The target was a DUF1828 domain-containing protein from Chitinilyticum.

Target sequence: MHNDIELIFSPLQQKYTENDQTVEVCIYRLPDSGWTLEVVDQYNNSTIFDGEFESDQDAFDLFLSEIREQGIESFIGLAPGVVVH

Starting antibody Fv, numbered sequentially along each chain: VH: EVQLQESGPSLVKPSQTLSLTCSVTGDSKAILMASWIRKFPGNKLEYMGYIRLIGRTQYHPSLKSRISITRDTSKNQHYLQLSSVTTEDTATYYCANHFQTYWGEGTLVTVSA VL: DIVLTQSPATLSVTPGDSVSLSCRASQSVRNRLHWYQQKSHESPRLLIKYASTLESGIPSRFSGSGSGTDFTLSINSVETEDFGMYFCQQRLSNPYTFGGGTKLEIK

The predicted pose of the binder on its target:
């Protein structure tokens, strides 16, 4: 059964690569909401930012700011099934 | 104000499928994501998994073969199915949003022969 | 799995005391560590997000600190409404995990 509502995706949504690591930068909204920023790593771990952005560019600028301050590694979780002692 | 409420059976027999519904009211932002958490006897919490509005799911690896989290955004409802239950699945089950700023009241499910 | 170890398991205090609760992670979770309160017969309540950010509506007597593997939840001047269970949670990598909890009880 399909019951999902219509989502509006930003043209700024993209895969972003740095230091040989790639994340999916998802920027989307409902028709009656502000923009949501969600960053998904290669293991399907998701970082969704609290709050809504007035513009999709503001969401992308925050993502770039996080990359500059924390590095792309800040979005990368553990690989599935890895055991570390 | 956002409110979440779990509903479903309180008693399930081993080998059956546990099915729960989370009904969400209030701000539409709360329907963007759903997570399910359970609390075992002895105060141990386990994050079971989530689904987001964009359709991605992620499950606890130990549950991956038995769990399904689905949604009906037109009804503001999320669903948990856990198949092949055993007595070790006895717990209080909570639905919550991803940030866990809103939680349902919780529903105790007992798995007993 | 990232294991979170909370200590002490039980902390008995008199209202007005100031207390600290510890959460240690088996590997770095950076700042992706969150704190919850759960009173008897209630659902968990988010107190602190991202190690140190106070959730809206939570009294300022609560604070969080730490990063990496060692985290602390502090309560300045415990009030009677604060007694209950406290859990830490990491949301860096799947599976997201909770600590075993600290029970804050009246002495």
């Amino acid at each position: 059964m399909h019951n999902d509502i219509e989502l509006i995706f930003s043209p700024l949504q993209q895969k972003y690569t740095e230091n040989d690591q790639t994340v999916e930068v998802c920027i989307y909204r409902l028709p009656d909401s502000g923009w949501t920023l969600e960053v998904v790593d290669q293991y399907n771990n998701s970082t969704i930012f609290d709050g809504e952005f007035e513009s999709d560019q503001d969401a992308f600028d925050l993502f770039l700011s996080e990359i500059r301050e924390q590095g792309i590694e800040s979005f990368i979780g553990l690989a599935p099934g890895v055991v570390v002692h | 104000e956002v409110q979440l409420q779990e509903s479903g059976p309180s008693l399930v027999k081993p080998s059956q499928t546990l099915s729960l519904t989370c009904s969400v009211t209030g701000d539409s932002k709360a329907i963007l994501m759903a997570s399910w958490i359970r609390k075992f006897p002895g105060n141990k919490l386990e994050y079971m998994g989530y689904i987001r509005l964009i359709g991605r799911t992620q499950y606890h690896p130990s549950l991956k073969s038995r769990i399904s989290i689905t949604r009906d955004t037109s009804k503001n409802q999320h669903y948990l199915q856990l198949s092949s239950v055993t007595t070790e699945d006895t717990a209080t089950y909570y639905c919550a949003n991803h940030f866990q700023t809103y939680w349902g009241e919780g529903t105790l499910v007992t798995v007993s022969a | 799995d990232i294991v979170l170890t909370q200590s002490p398991a039980t902390l008995s205090v008199t209202p007005g005391d100031s207390v600290s609760l510890s959460c240690r992670a088996s590997q770095s979770v950076r700042n992706r560590l969150h704190w919850y309160q759960q009173k008897s017969h209630e659902s968990p309540r988010l107190l602190i997000k991202y190690a140190s950010t106070l959730e809206s509506g939570i009294p300022s007597r609560f604070s969080g600190s730490g990063s990496g593997t060692d985290f602390t939840l502090s309560i300045n001047s415990v009030e009677t409404e604060d007694f209950g269970m406290y859990f830490c949670q990491q949301r860096l990598s799947n599976p997201y995990t909770f600590g075993g909890g600290t029970k804050l009880e009246i002495k």

All structures and effects of mutation described here were inferred from computational predictions, and none was measured.

Scoring heavy p.Leu32Asp, heavy p.Leu53Phe and light p.Arg30Lys together suggested poorer binding to the target. In CDR-H1, Leu32 had rested against target Leu30, which the charged aspartate hardly reached. Phe53 in CDR-H2 kept the contact with target Leu7 and added Tyr28, while Lys30 in CDR-L1 stayed on target Ser74 and hydrogen-bonded to the Glu73 backbone. Placing a carboxylate beside a hydrophobic surface may have been the cost, but the three effects could not be separated. The starting design remained the parent sequence.

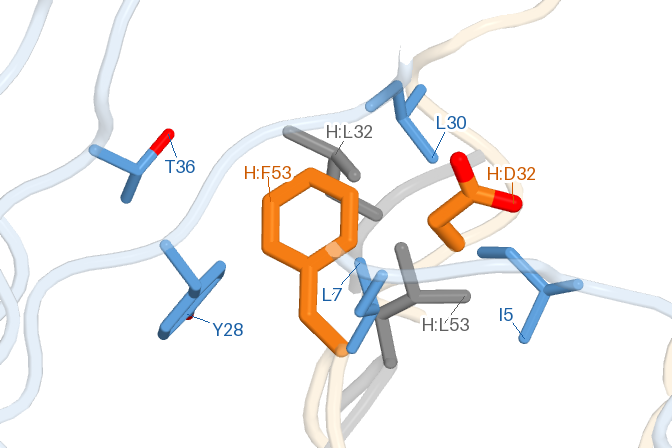
Heavy p.Leu53Phe and p.Leu32Asp near target Leu7, Tyr28 and Leu30, with old side chains in gray, new ones in orange and target residues in blue. Here and below, any dashes link polar atoms that lie close in one sampled model; the discussion ignores those that don't recur across predictions.

The light p.Gln27Trp variant looked like a far better binder than the parent sequence in the prediction. Gln27 in CDR-L1 had lain against target Leu78, whereas tryptophan spanned both Leu78 and Val84. Nearby, light Ser26 also met Val84, and light Asp1 formed a backbone-to-backbone hydrogen bond with target Val82. Farther off, heavy Lys29 gained a salt bridge to target Glu52. The broad indole ring probably gave the target's hydrophobic C-terminal loop a surface to settle on. The mutation was carried forward.

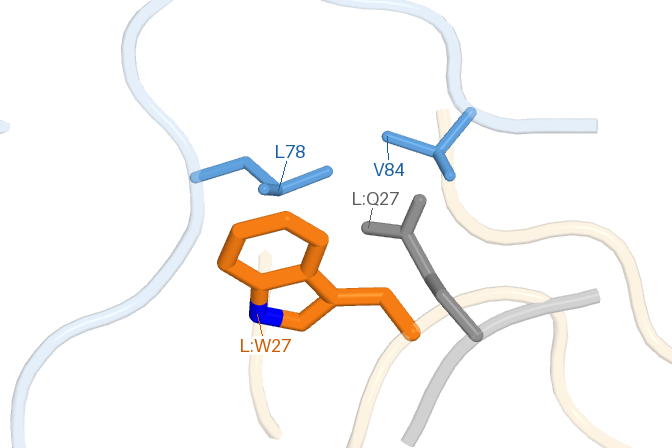
Light p.Gln27Trp with target Leu78 and Val84.

Following light p.Ser93Ala, predicted binding was reduced. Ser93 in CDR-L3 had touched target Gly77 and hydrogen-bonded to the backbone of Leu78. Alanine lay against both residues but no longer made that bond, and the salt bridge from heavy Lys29 also disappeared. A new bond from light Arg30 to the backbone of target Ile76 apparently did not compensate. The serine hydroxyl seemed to help secure this loop, and it was retained.

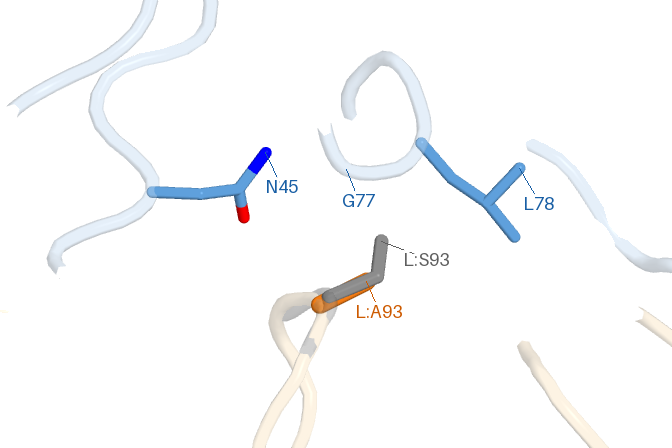
Light p.Ser93Ala with target Gly77 and Leu78.

By the model's reckoning, the light p.Leu92Ile variant was about as good a binder as the parent sequence. Leucine at this CDR-L3 position had only grazed target Asn45, Ser74, Ile76 and Gly77, and its isomer was similarly loose. With so little contact, moving the branch point of the side chain presumably mattered little. The parent sequence was kept.

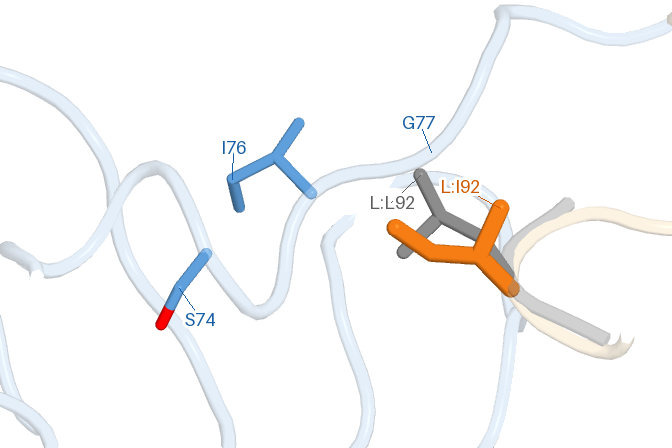
Light p.Leu92Ile with target Ser74, Ile76 and Gly77.

In this binder, heavy p.Leu53Arg was predicted to reduce binding sharply. Leucine had nestled against target Leu7 and Tyr28. Arginine kept Tyr28 and found a hydrogen bond to target Thr36, but lost Leu7. A charged group is costly to strip of water, and the new bond probably could not repay both that cost and the lost hydrophobic contact. The mutation was discarded.

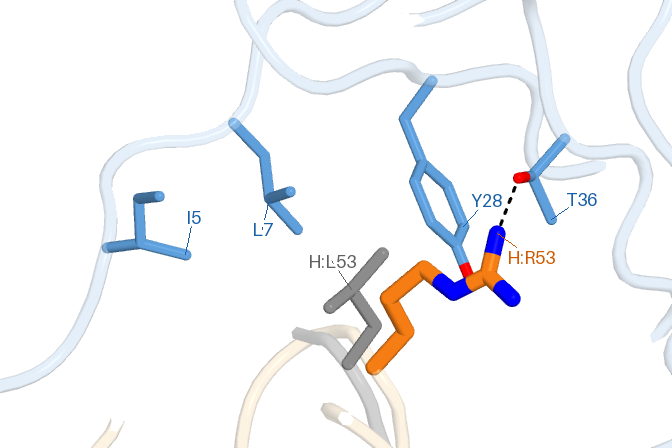
Heavy p.Leu53Arg with target Leu7, Tyr28 and Thr36.

Scoring the combination of heavy p.Tyr50Leu, p.Arg52His and p.Phe99Tyr suggested much poorer binding. In CDR-H2, Tyr50 had only brushed target Ser46, and leucine made no consistent contact. His52 reduced the arginine's salt bridge with target Glu38 to a hydrogen bond. In CDR-H3, Phe99 had covered target Ile48, Phe49 and Asp50, while tyrosine stayed on Ile48 and bonded to the Phe49 backbone. Losing the charge pair was a plausible cause, although this step did not isolate it. None of the three was kept.

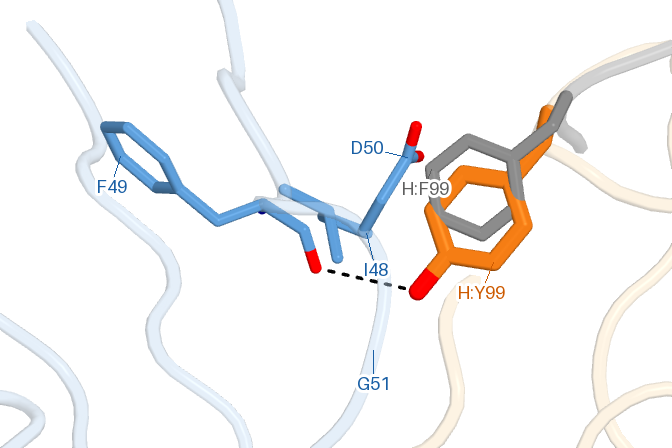
Heavy p.Phe99Tyr with target Ile48, Phe49 and Asp50.

The variant carrying heavy p.Leu32Trp, light p.Arg32Leu and light p.Lys49Thr looked like a worse binder in the model. Trp32 added target Asp4 to the leucine's contacts with Ile5 and Leu30. In CDR-L1, however, replacing Arg32 removed hydrogen bonds to target Thr47 and the Ser74 backbone, and framework Thr49 lost the lysine's salt bridge to target Asp50. These polar losses may have outweighed the extra packing. The parent sequence stood.

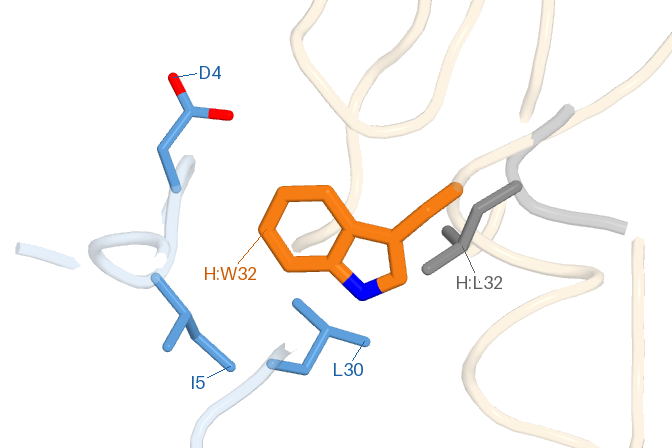
Heavy p.Leu32Trp with target Asp4, Ile5 and Leu30.

Following light p.Arg30Phe, modelled binding was enhanced. Arginine had lain along Glu73 and Ser74 in a target helix and hydrogen-bonded to the Glu73 backbone. Phenylalanine covered the same residues without that bond, and light Arg32 also lost its bond to target Thr47. The contacts alone did not explain the gain, though a flat ring may have fitted the helix surface with less loss of flexibility than the long arginine. This variant became the parent sequence.

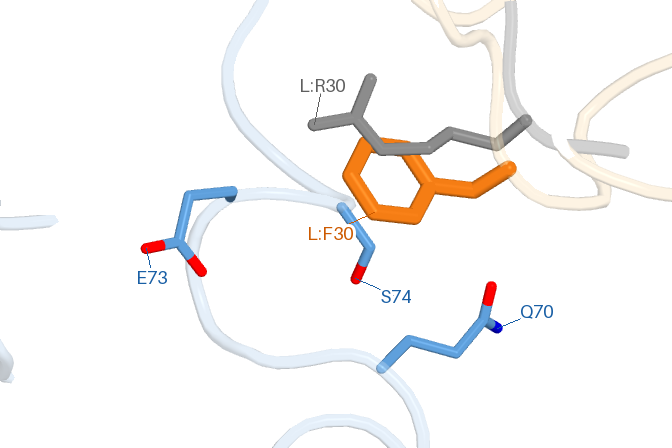
Light p.Arg30Phe with target Gln70, Glu73 and Ser74.

With heavy p.Gln58His, heavy p.Phe99Tyr and light p.Leu92Phe, the model reckoned the binder about as good as the parent sequence. His58 in CDR-H2 reproduced the glutamine's packing and hydrogen bond at target Asn44. Tyr99 kept the phenylalanine's contacts and added a bond to the backbone of target Phe49. Phe92 exchanged the leucine's contact with target Phe75 for Ser74, Ile76 and Gly77. The mutations may have been individually neutral or may have offset one another, and none was adopted.

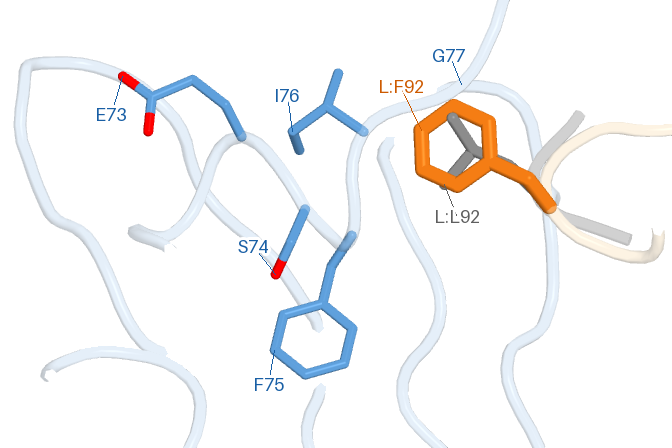
Light p.Leu92Phe with target Ser74, Phe75, Ile76 and Gly77.

In this binder, heavy p.His98Phe did not appreciably alter predicted binding. Both rings at this CDR-H3 position leaned on Ile48 in a target strand, which suggested that the polar nitrogens of histidine were not essential. Histidine was kept.

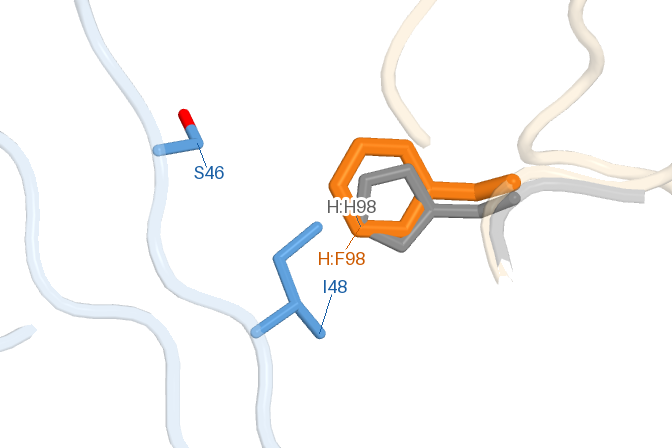
Heavy p.His98Phe with target Ser46 and Ile48.

Scoring heavy p.His98Ile suggested essentially unchanged binding. Isoleucine scarcely reached target Ile48, against which histidine had packed, so this contact probably contributed little. The parent sequence was unchanged.

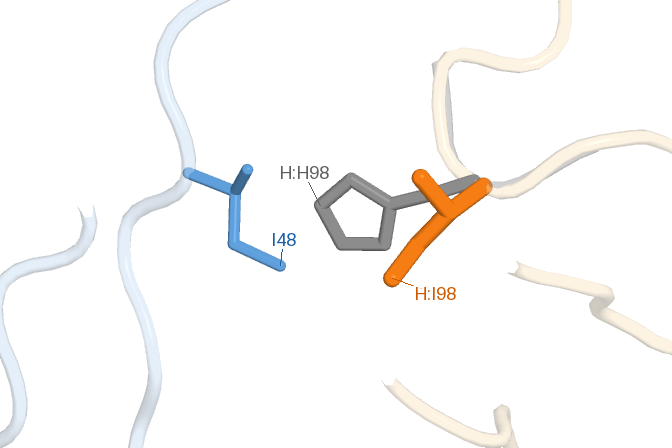
Heavy p.His98Ile with target Ile48.

The variant with heavy p.Arg52Leu, heavy p.Phe99Ile and light p.Phe30Tyr looked like neither a better nor a worse binder in the prediction. Leu52 gave up the salt bridge to target Glu38 and hydrogen bonds to Asn44, lying against Ile48 instead. Ile99 kept Asp50 but lost Ile48 and Phe49, and Tyr30 matched the phenylalanine on target Glu73 and Ser74. Notably, heavy Arg56 took over the salt bridge to Glu38, which may explain why losing Arg52 was tolerated here. The mutations were not carried forward.

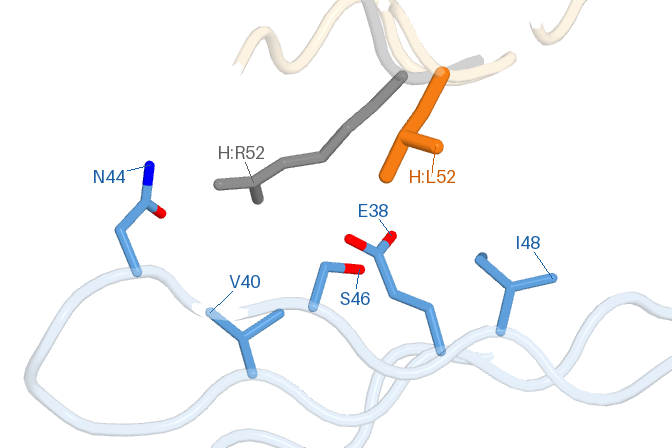
Heavy p.Arg52Leu with target Glu38, Asn44 and Ile48.

Following light p.Trp27Phe, computed binding was practically unaltered. The smaller ring still spanned target Leu78 and Val84, implying that the site needed a hydrophobic face more than the indole in particular. Tryptophan remained.

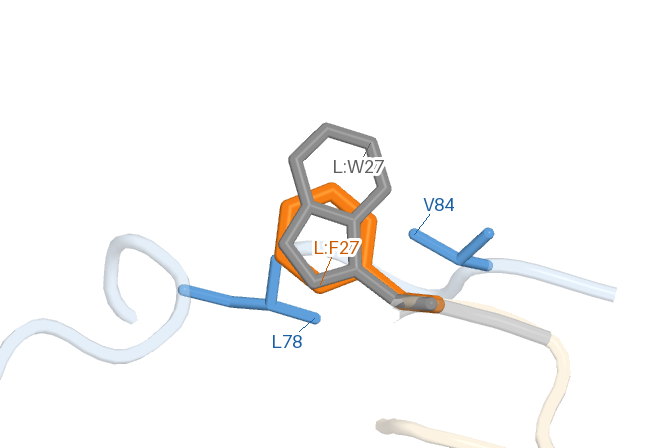
Light p.Trp27Phe with target Leu78 and Val84.

By the model's reckoning, the variant with heavy p.Leu53Met, heavy p.Gln58Asn and light p.Leu92Phe was a stronger binder than the parent sequence. Methionine preserved the leucine's hydrophobic contacts with target Leu7 and Tyr28. The shorter Asn58 kept the bond to the backbone of target Asn44 but no longer packed against that residue. Phe92 left target Phe75 for Ser74 and Gly77, and its backbone bonded to target Asn45. Because Phe92 had also appeared in a neutral combination, the gain could not be assigned to it alone. All three mutations were carried forward.

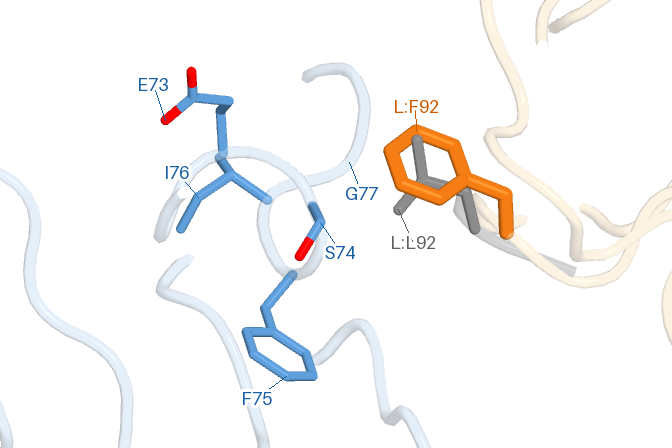
Light p.Leu92Phe with target Ser74, Phe75 and Gly77.

In this binder, heavy p.His98Tyr was not expected to alter binding much. Tyrosine rested on target Ile48 as histidine had. Heavy Arg52 gained a hydrogen bond to target Ser46, while light Phe92 lost its bond to Asn45. The position again appeared permissive, and histidine stayed.

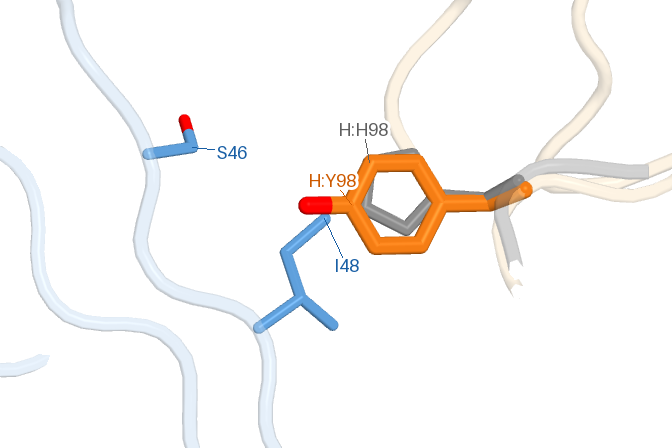
Heavy p.His98Tyr with target Ser46 and Ile48.

The best design carried heavy p.Leu53Met and p.Gln58Asn with light p.Gln27Trp, p.Arg30Phe and p.Leu92Phe. Its interface was modelled with confidence, and it was predicted to bind far better than the starting design.

Final sequence: VH: EVQLQESGPSLVKPSQTLSLTCSVTGDSKAILMASWIRKFPGNKLEYMGYIRMIGRTNYHPSLKSRISITRDTSKNQHYLQLSSVTTEDTATYYCANHFQTYWGEGTLVTVSA VL: DIVLTQSPATLSVTPGDSVSLSCRASWSVFNRLHWYQQKSHESPRLLIKYASTLESGIPSRFSGSGSGTDFTLSINSVETEDFGMYFCQQRFSNPYTFGGGTKLEIK

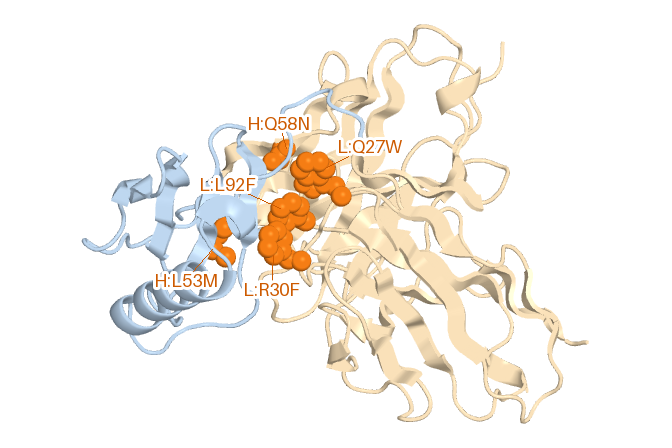
The final complex, with the target in pale blue, the binder in pale orange and side chains that differ from the start as orange spheres.

Overall, the predictions favored aromatic side chains in CDR-L1: tryptophan or phenylalanine at light 27 across target Leu78 and Val84, and phenylalanine at light 30 on the helix bearing Glu73 and Ser74. They also favored leucine or methionine at heavy 53 against target Leu7 and Tyr28, and serine at light 93 bonded to the target Leu78 backbone. On the weaker evidence of combined mutations, they supported an arginine within reach of target Glu38, the polar contacts of light Arg32 and Lys49, a hydrogen-bonding residue at heavy 58 and phenylalanine at light 92. Heavy 98 accepted every replacement tried, with no predicted gain. The clearest changes to avoid were introducing arginine at heavy 53 and removing the hydroxyl at light 93.